# Side-chain substitutions in a nanobody against a HicB antitoxin

The target was a HicB family antitoxin from a type II toxin-antitoxin system of Erysipelotrichaceae, possibly a single domain of the protein.

Target sequence: MATYPVVVTKEGRMFVVLFPDFNGMSAFGETFEKALDKGADALKATLRLLKRDGEKFPRASDAKRLDLVKILRERSLNPAQETRITAISVDVDS

Starting nanobody: QVQLVESGGSLVQPGGSLRLSCAASGRLLRFANMGWFRQAPGKEREFVAAINWSGDSTNYADSAKGRFTLSRDNTKNTVYLQMNSLKPDDTAVYYCAAGLGFEVTDLKVLYAYWGQGTQVTVSS

In silico complex, binder last:
Amino acid sequence: MATYPVVVTKEGRMFVVLFPDFNGMSAFGETFEKALDKGADALKATLRLLKRDGEKFPRASDAKRLDLVKILRERSLNPAQETRITAISVDVDS
Amino acid sequence: QVQLVESGGSLVQPGGSLRLSCAASGRLLRFANMGWFRQAPGKEREFVAAINWSGDSTNYADSAKGRFTLSRDNTKNTVYLQMNSLKPDDTAVYYCAAGLGFEVTDLKVLYAYWGQGTQVTVSS
């Protein structure tokens, strides 16, 4: 079980999920829940590739210490009313 | 530290060919989708082509199909855009972009990293 914080914000009609610990890895969906599902798929796939290659997983950031404004500005995104910090957990071995 | 460096931009005559390169450095970028966008003066940056990290999935803008071919060399972590049958309308700054965590797409907001751009000019 590996858990990482994510920032979710709305861009136009889509929700975008950003992974601060994965060099700006992102996913998207038409709803908050679909975007998180795509994010979980992306996280699981990426961790499986790192494990295959014998690489360490990135260290998970503390969600309370994330600079939300900086993270979004670096991606040319603006905070929206639906912007949230949450977490995604995946089991790489399942 | 992540870095994308484009090269190969030049002045060419209509009907000519040009090959752009983008070398990527960064630990996770070997898993990244990589692509090209372009921006002509006074216009918004537009998608040209993208390729996934394994090279088995590509997406081309309609304006690029049949004329441009995107490929990648994972031993050098470099993507190449071969541009043939160039037209004056292809004149733009071409930007390399990288992002991961999604299927190959033309949505520029999903690409986290961008190069500085290389100028392509198609003129007599």

The target site combined strand residues, including Val16, Ser26 and Phe28, with a loop around Asn23 and Gly24 and a helical stretch from Lys38 to Asp53. Both chains are numbered sequentially, without an antibody numbering scheme.

Every structure and binding outcome here was computed from models of the complex, and none was measured. Each step altered the best design so far, called the current lead, and was compared with it. The starting nanobody had no reliable modeled position on the target.

## Step 1: Gly99→Arg/Leu100→Asn

Gly99→Arg/Leu100→Asn, in the nanobody's CDR3 loop, was predicted to stabilize the complex. The binder now had a defined pose, with Arg99 hydrogen bonding to target Ser26, including its backbone. Asn100 hydrogen bonded to the backbone of target Asn23, rested against Met25 and paired backbone to backbone with Ser26.

Exposed strand backbone offers regularly spaced hydrogen-bonding groups, which may have helped fix the loop in place. Neither substitution could be credited alone, and both entered the lead.

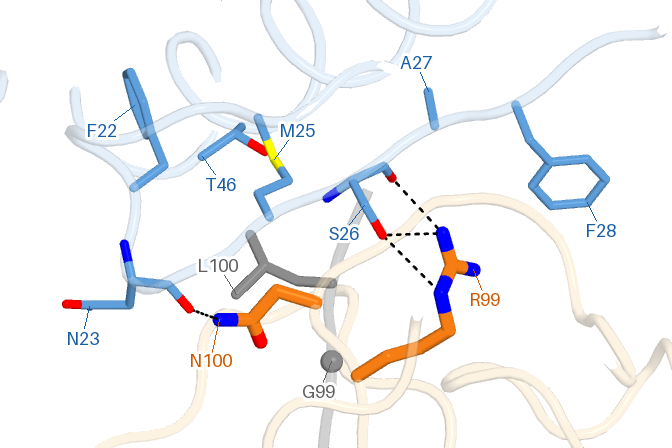
Gly99→Arg/Leu100→Asn near target Asn23, Met25 and Ser26, with old side chains in gray, new ones in orange and target residues in blue. Dashes in these pictures mark polar contacts in a single prediction; the text goes by what most predictions agree on, which may be fewer bonds.

## Step 2: Glu103→Ile

Predicted binding was far weaker with Glu103→Ile in CDR3. Glu103 had formed a salt bridge with target Lys38 while lying against that lysine and Phe28. With isoleucine, the model could no longer place the binder reliably. Isoleucine offers a greasy surface but cannot pair with a positive charge, so the salt bridge was probably important. Glu103 stayed.

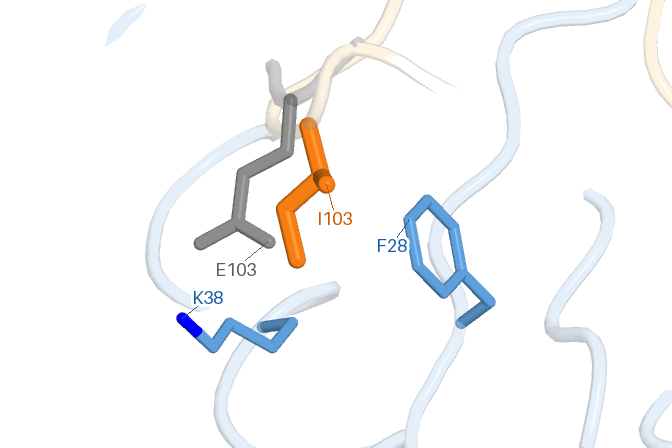
Glu103→Ile beside target Phe28 and Lys38, with the variant laid onto the earlier pose.

## Step 3: Tyr113→Phe

Tyr113→Phe, at the end of CDR3, gave a better predicted binder. The substitution removed only a hydroxyl group, and both rings merely grazed target Asn23, so the contacts did not explain the gain. Phe113 was carried forward.

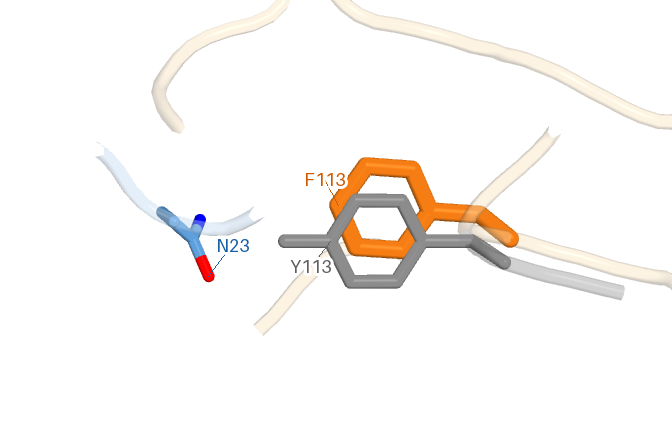
Tyr113→Phe near target Asn23.

## Step 4: Arg30→Tyr

In CDR1, Arg30→Tyr strengthened predicted binding. Arg30 had made salt bridges with target Asp53 and Glu55. Tyr30 instead lay against the helical residues Leu49 and Leu50 and hydrogen bonded to Asp53 and the backbone of Leu49. The binder's neighboring Phe31 traded its packing on target Thr46 for Ala45.

Exposed salt bridges compete with water and often contribute less than expected. Tyrosine probably suited this spot because it could cover the leucines while still offering a polar group. It joined the lead.

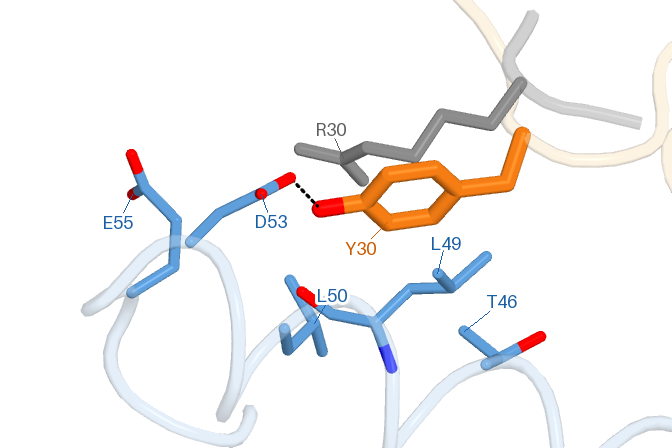
Arg30→Tyr among target Leu49, Leu50, Asp53 and Glu55.

## Step 5: Tyr30→Gly

Tyr30→Gly was predicted to destabilize the complex. Glycine kept only a faint contact with target Leu49, giving up the ring's packing and hydrogen bonds. In CDR3, Ala112 settled against target Gly24, while Leu110 lost a backbone hydrogen bond to target Arg75.

The result suggested that step 4 had gained from tyrosine itself, beyond simply removing arginine. The lead kept Tyr30.

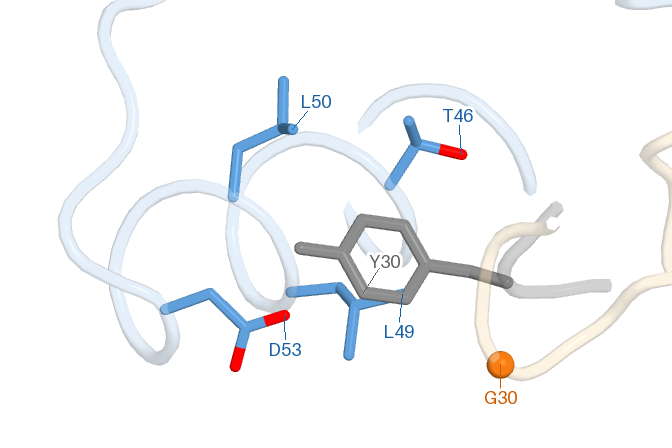
Tyr30→Gly beside target Leu49, Leu50 and Asp53.

## Step 6: Ala112→Lys

Ala112→Lys in CDR3 left predicted binding essentially unchanged. Alanine had brushed target Gly24 and Arg75, whereas lysine hydrogen bonded to Asn23. A new hydrogen bond need not be a net gain, since it may only replace one with water while restraining a flexible side chain. Ala112 was retained.

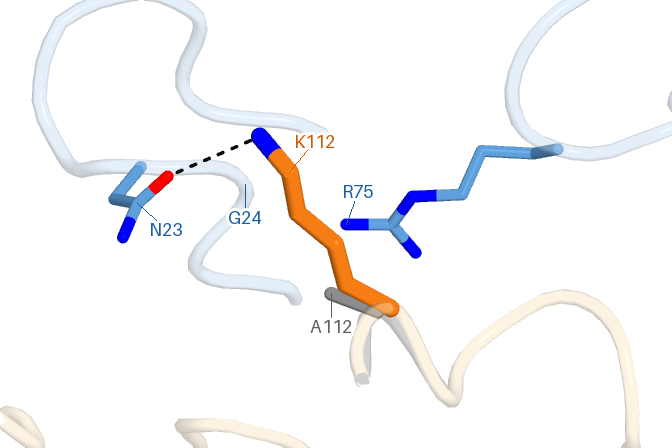
Ala112→Lys near target Asn23, Gly24 and Arg75.

## Step 7: Leu29→Phe/Asn100→Gly

Pairing Leu29→Phe in CDR1 with Asn100→Gly in CDR3 produced a better predicted binder. Leu29 had only skimmed target Asn23, but Phe29 packed against Gly24. Gly100 gave up asparagine's contacts with target Asn23 and Met25, kept the backbone pairing with Ser26 and extended it to Gly24. The binder's Ala112 also came to rest on Gly24.

A target glycine leaves its backbone open to a flat ring, and a binder glycine can let two backbones draw close. Either effect could have helped, and this step did not separate them. Both substitutions passed into the lead.

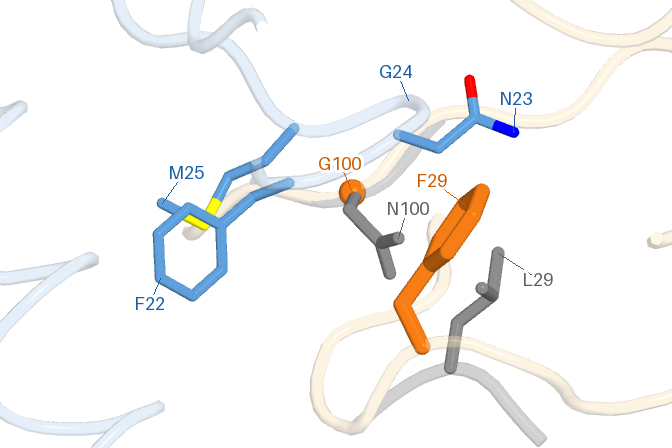
Leu29→Phe/Asn100→Gly at target Phe22, Asn23, Gly24 and Met25.

## Step 8: Leu110→Pro

The CDR3 substitution Leu110→Pro was predicted to destabilize the complex severely. Leu110 had sat on target Val16 and Phe28, a hydrophobic patch on the strands, and the proline variant had no dependable pose. Proline has less reach than leucine and restricts the backbone, so it may have both uncovered the patch and distorted the loop. Leu110 remained.

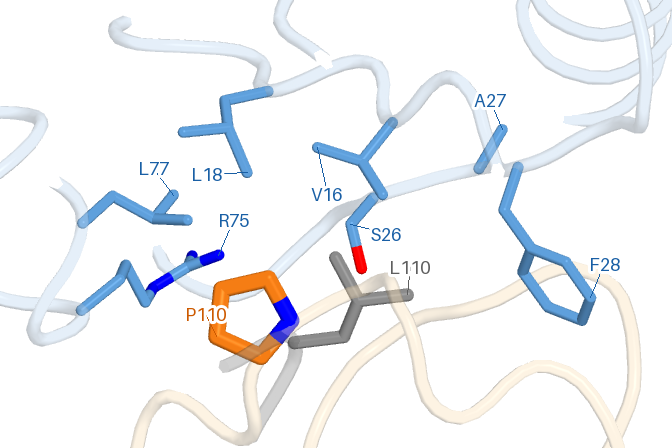
Leu110→Pro near target Val16, Leu18 and Phe28, with the variant laid onto the earlier pose.

## Step 9: Phe31→Tyr

Phe31→Tyr in CDR1 made a poorer predicted binder. Both rings packed against target Ala45 and Leu49, but the binder's Tyr30 lost its hydrogen bond to the Leu49 backbone. New packing of binder Ala112 on target Arg75, and of Phe113 on Gly24, did not compensate.

The added hydroxyl found no hydrogen-bond partner on the target and may have nudged CDR1 out of its preferred fit. Phe31 stayed.

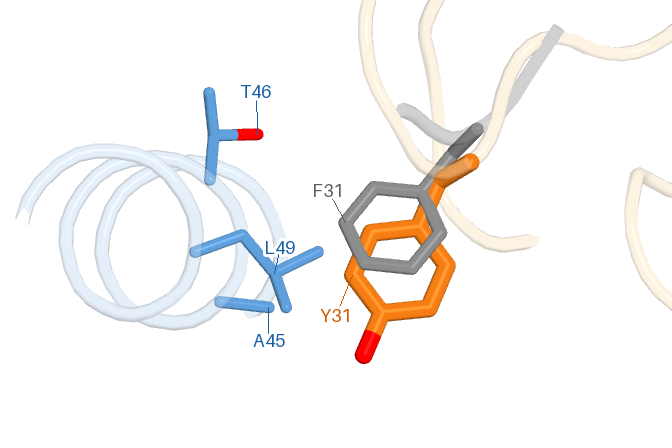
Phe31→Tyr against target Ala45, Thr46 and Leu49.

## Step 10: Phe31→Ile/Gly100→Asn

With Phe31→Ile/Gly100→Asn, predicted binding became much weaker. Ile31 made only glancing contact with target Thr46 and Leu49, in place of the ring's packing on Ala45 and Leu49. Asn100 regained its contacts with target Asn23 and Met25 and still paired with Ser26, but lacked glycine's backbone bond to Gly24.

The disturbance spread through CDR1: Phe29 came away from target Gly24, and Tyr30 lost its Leu50 packing and its bond to the Leu49 backbone. Either substitution might have contributed, and neither was kept.

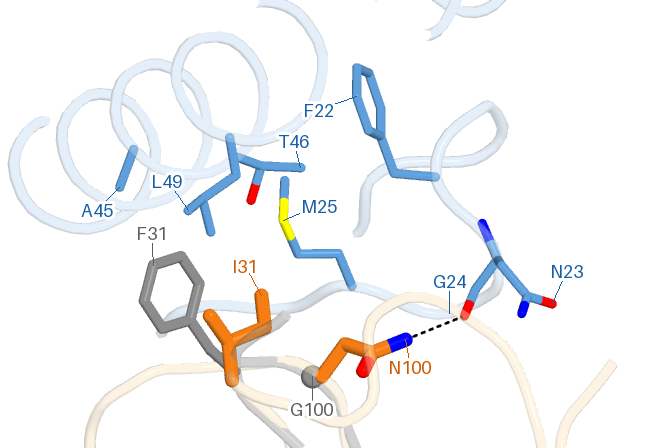
Phe31→Ile/Gly100→Asn near target Asn23, Gly24, Met25, Ala45 and Leu49.

## Step 11: Gly100→Asn/Leu110→Pro

Gly100→Asn/Leu110→Pro gave a far poorer predicted binder. The lead had paired Gly100 with the target backbone at Gly24 and Ser26 and set Leu110 on Val16 and Phe28, but this variant could not be positioned with confidence. Proline alone had done the same in step 8, so little could be learned about asparagine. The lead was unchanged.

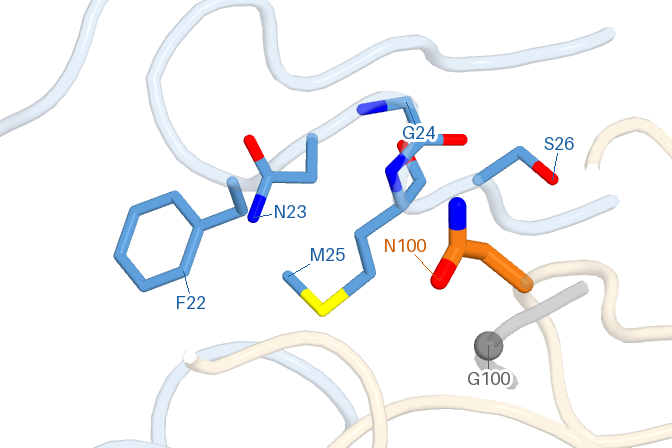
Gly100→Asn, one of the two substitutions, beside target Asn23, Gly24, Met25 and Ser26.

## Step 12: Asn33→Ala/Leu110→Pro

Asn33→Ala/Leu110→Pro was predicted to destabilize the complex greatly. Asn33, in CDR1, had made no consistent contact with the target, whereas Leu110 had covered target Val16 and Phe28. The pose again became uncertain. Proline was enough to account for that, leaving alanine's effect unknown, and both were discarded.

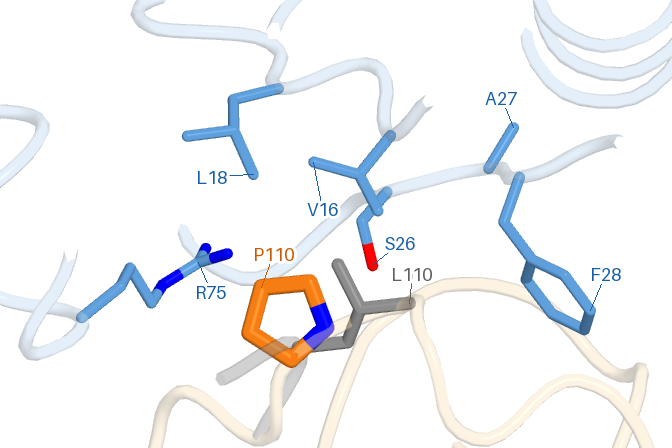
Leu110→Pro near target Val16 and Phe28, with the variant laid onto the earlier pose.

## Step 13: Arg27→Tyr/Leu110→Arg

Predicted binding weakened sharply with Arg27→Tyr/Leu110→Arg. Arg27 in CDR1 had formed a salt bridge with target Glu55, which tyrosine cannot make. Arginine at 110 put a charge where leucine had met target Val16 and Phe28, and no convincing pose emerged.

A need for a well-fitting hydrophobic side chain at 110 would be consistent with both arginine and proline, although the loss of Arg27 might also have mattered. Neither substitution was adopted.

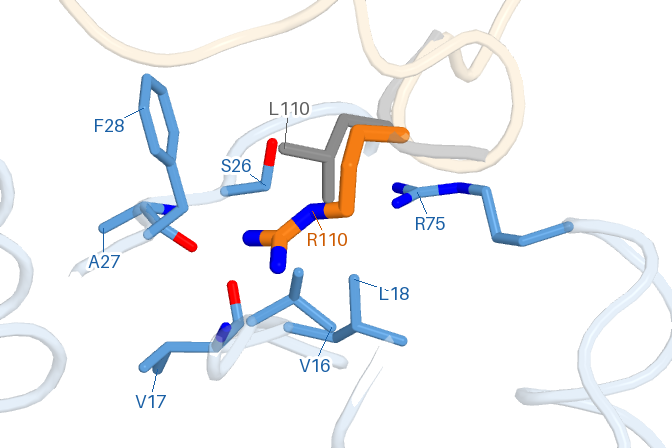
Leu110→Arg near target Val16, Phe28 and Arg75, with the variant laid onto the earlier pose.

## Step 14: Asn33→Ala/Gly100→Asn

The Asn33→Ala/Gly100→Asn variant was a much poorer predicted binder. Neither residue at 33 made lasting contact with the target. Asn100 hydrogen bonded to the backbone of target Phe22, lay against Met25 and paired with Ser26, but the Gly24 bond was gone. Binder Phe29 also lost its packing on target Gly24, Tyr30 its bond to the Leu49 backbone, and Glu103 its packing on Lys38.

The resemblance to step 10 hinted that asparagine fitted poorly alongside Phe29, despite having been part of the gain in step 1. Asn33 could also have been supporting the binder's own loops, so the cause stayed open. The lead kept Asn33 and Gly100.

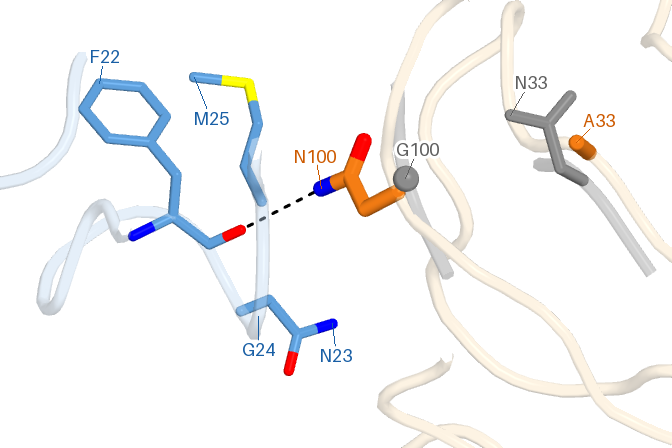
Asn33→Ala/Gly100→Asn, with target Phe22, Asn23, Gly24 and Met25.

## Step 15: Phe31→Val

Phe31→Val weakened predicted binding. Where phenylalanine had packed on target Ala45 and Leu49, valine just reached Thr46 and Leu49. Binder Phe29 gained packing on target Phe22 and Asn23, and Phe113 on Gly24, but Tyr30 lost its bond to the Leu49 backbone.

That bond had also disappeared in the Tyr31 and Ile31 variants, suggesting that phenylalanine both filled its own space and helped position its neighbor. Phe31 was retained.

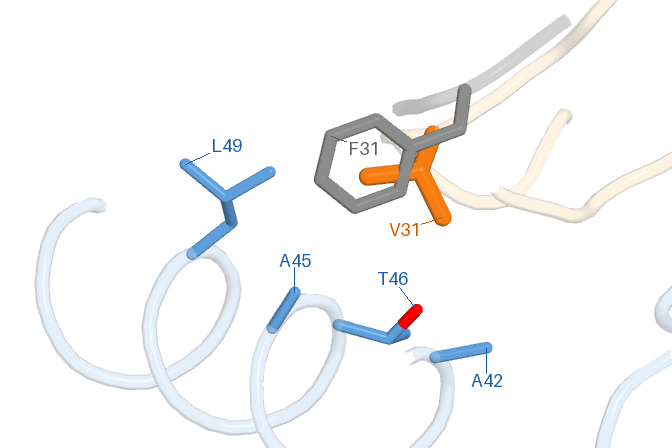
Phe31→Val beside target Ala42, Ala45, Thr46 and Leu49.

## Step 16: Phe31→Ile/Leu110→Pro

Combining Phe31→Ile with Leu110→Pro was predicted to destabilize the complex heavily. It replaced the ring on target Ala45 and Leu49 and the leucine on Val16 and Phe28, and the binder's placement became unreliable. Proline's effect on its own obscured any contribution from isoleucine. Neither was carried forward.

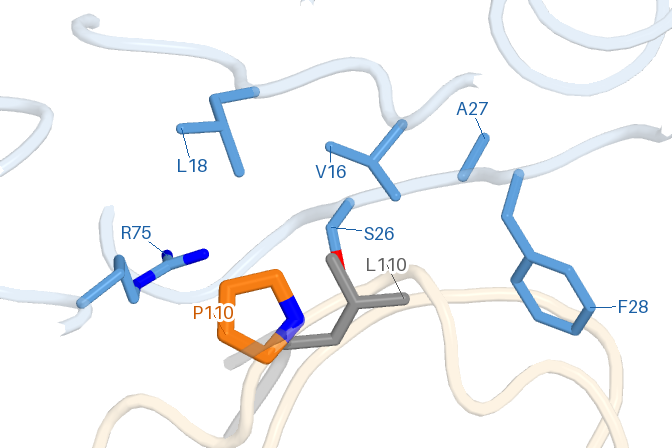
Leu110→Pro by target Val16, Leu18 and Phe28, with the variant laid onto the earlier pose.

## The final design

The best design overall came from step 7 and differed from the start by Leu29→Phe/Arg30→Tyr/Gly99→Arg/Leu100→Gly/Tyr113→Phe. It was a far better predicted binder than the starting nanobody, with a confidently modeled interface.

Final nanobody: QVQLVESGGSLVQPGGSLRLSCAASGRLFYFANMGWFRQAPGKEREFVAAINWSGDSTNYADSAKGRFTLSRDNTKNTVYLQMNSLKPDDTAVYYCAARGGFEVTDLKVLYAFWGQGTQVTVSS

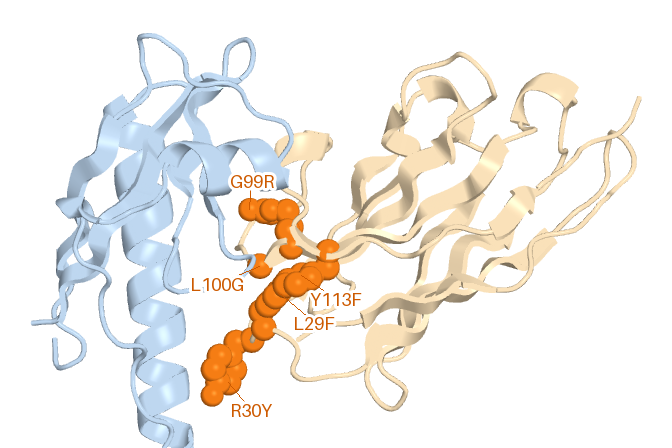
The whole final complex, with the target in pale blue, the binder in pale orange and side chains that differ from the start as orange spheres.

## What this target wants from a binder

Along the target helix, the predictions favored aromatic residues in CDR1: tyrosine at 30 to cover Leu49 and Leu50 and hydrogen bond to Asp53, and phenylalanine at 31 against Ala45 and Leu49. On the strands, they favored leucine at 110 over target Val16 and Phe28, and glutamate at 103 opposite Lys38.

Around target Gly24 and Ser26, the preferred combination was a ring at 29, a hydrogen-bonding arginine at 99 and a glycine at 100 for backbone pairing, though none was tested alone. Phenylalanine was favored over tyrosine at 113 for reasons the contacts did not reveal.

The modeled interface also included binder Arg27 paired with target Glu55, Phe102 on Asp41, Ala42 and Ala45, Thr105 on Phe28, Leu107 on Met14, and Val109 on Glu11 and Leu77. Their individual importance was not established.

The predictions argued most strongly against proline at 110 and isoleucine at 103, and also against glycine at 30 and tyrosine or valine at 31. Arginine at 110, isoleucine at 31 and a return to asparagine at 100 were disfavored only in combinations, while lysine at 112 brought no predicted benefit despite its new hydrogen bond.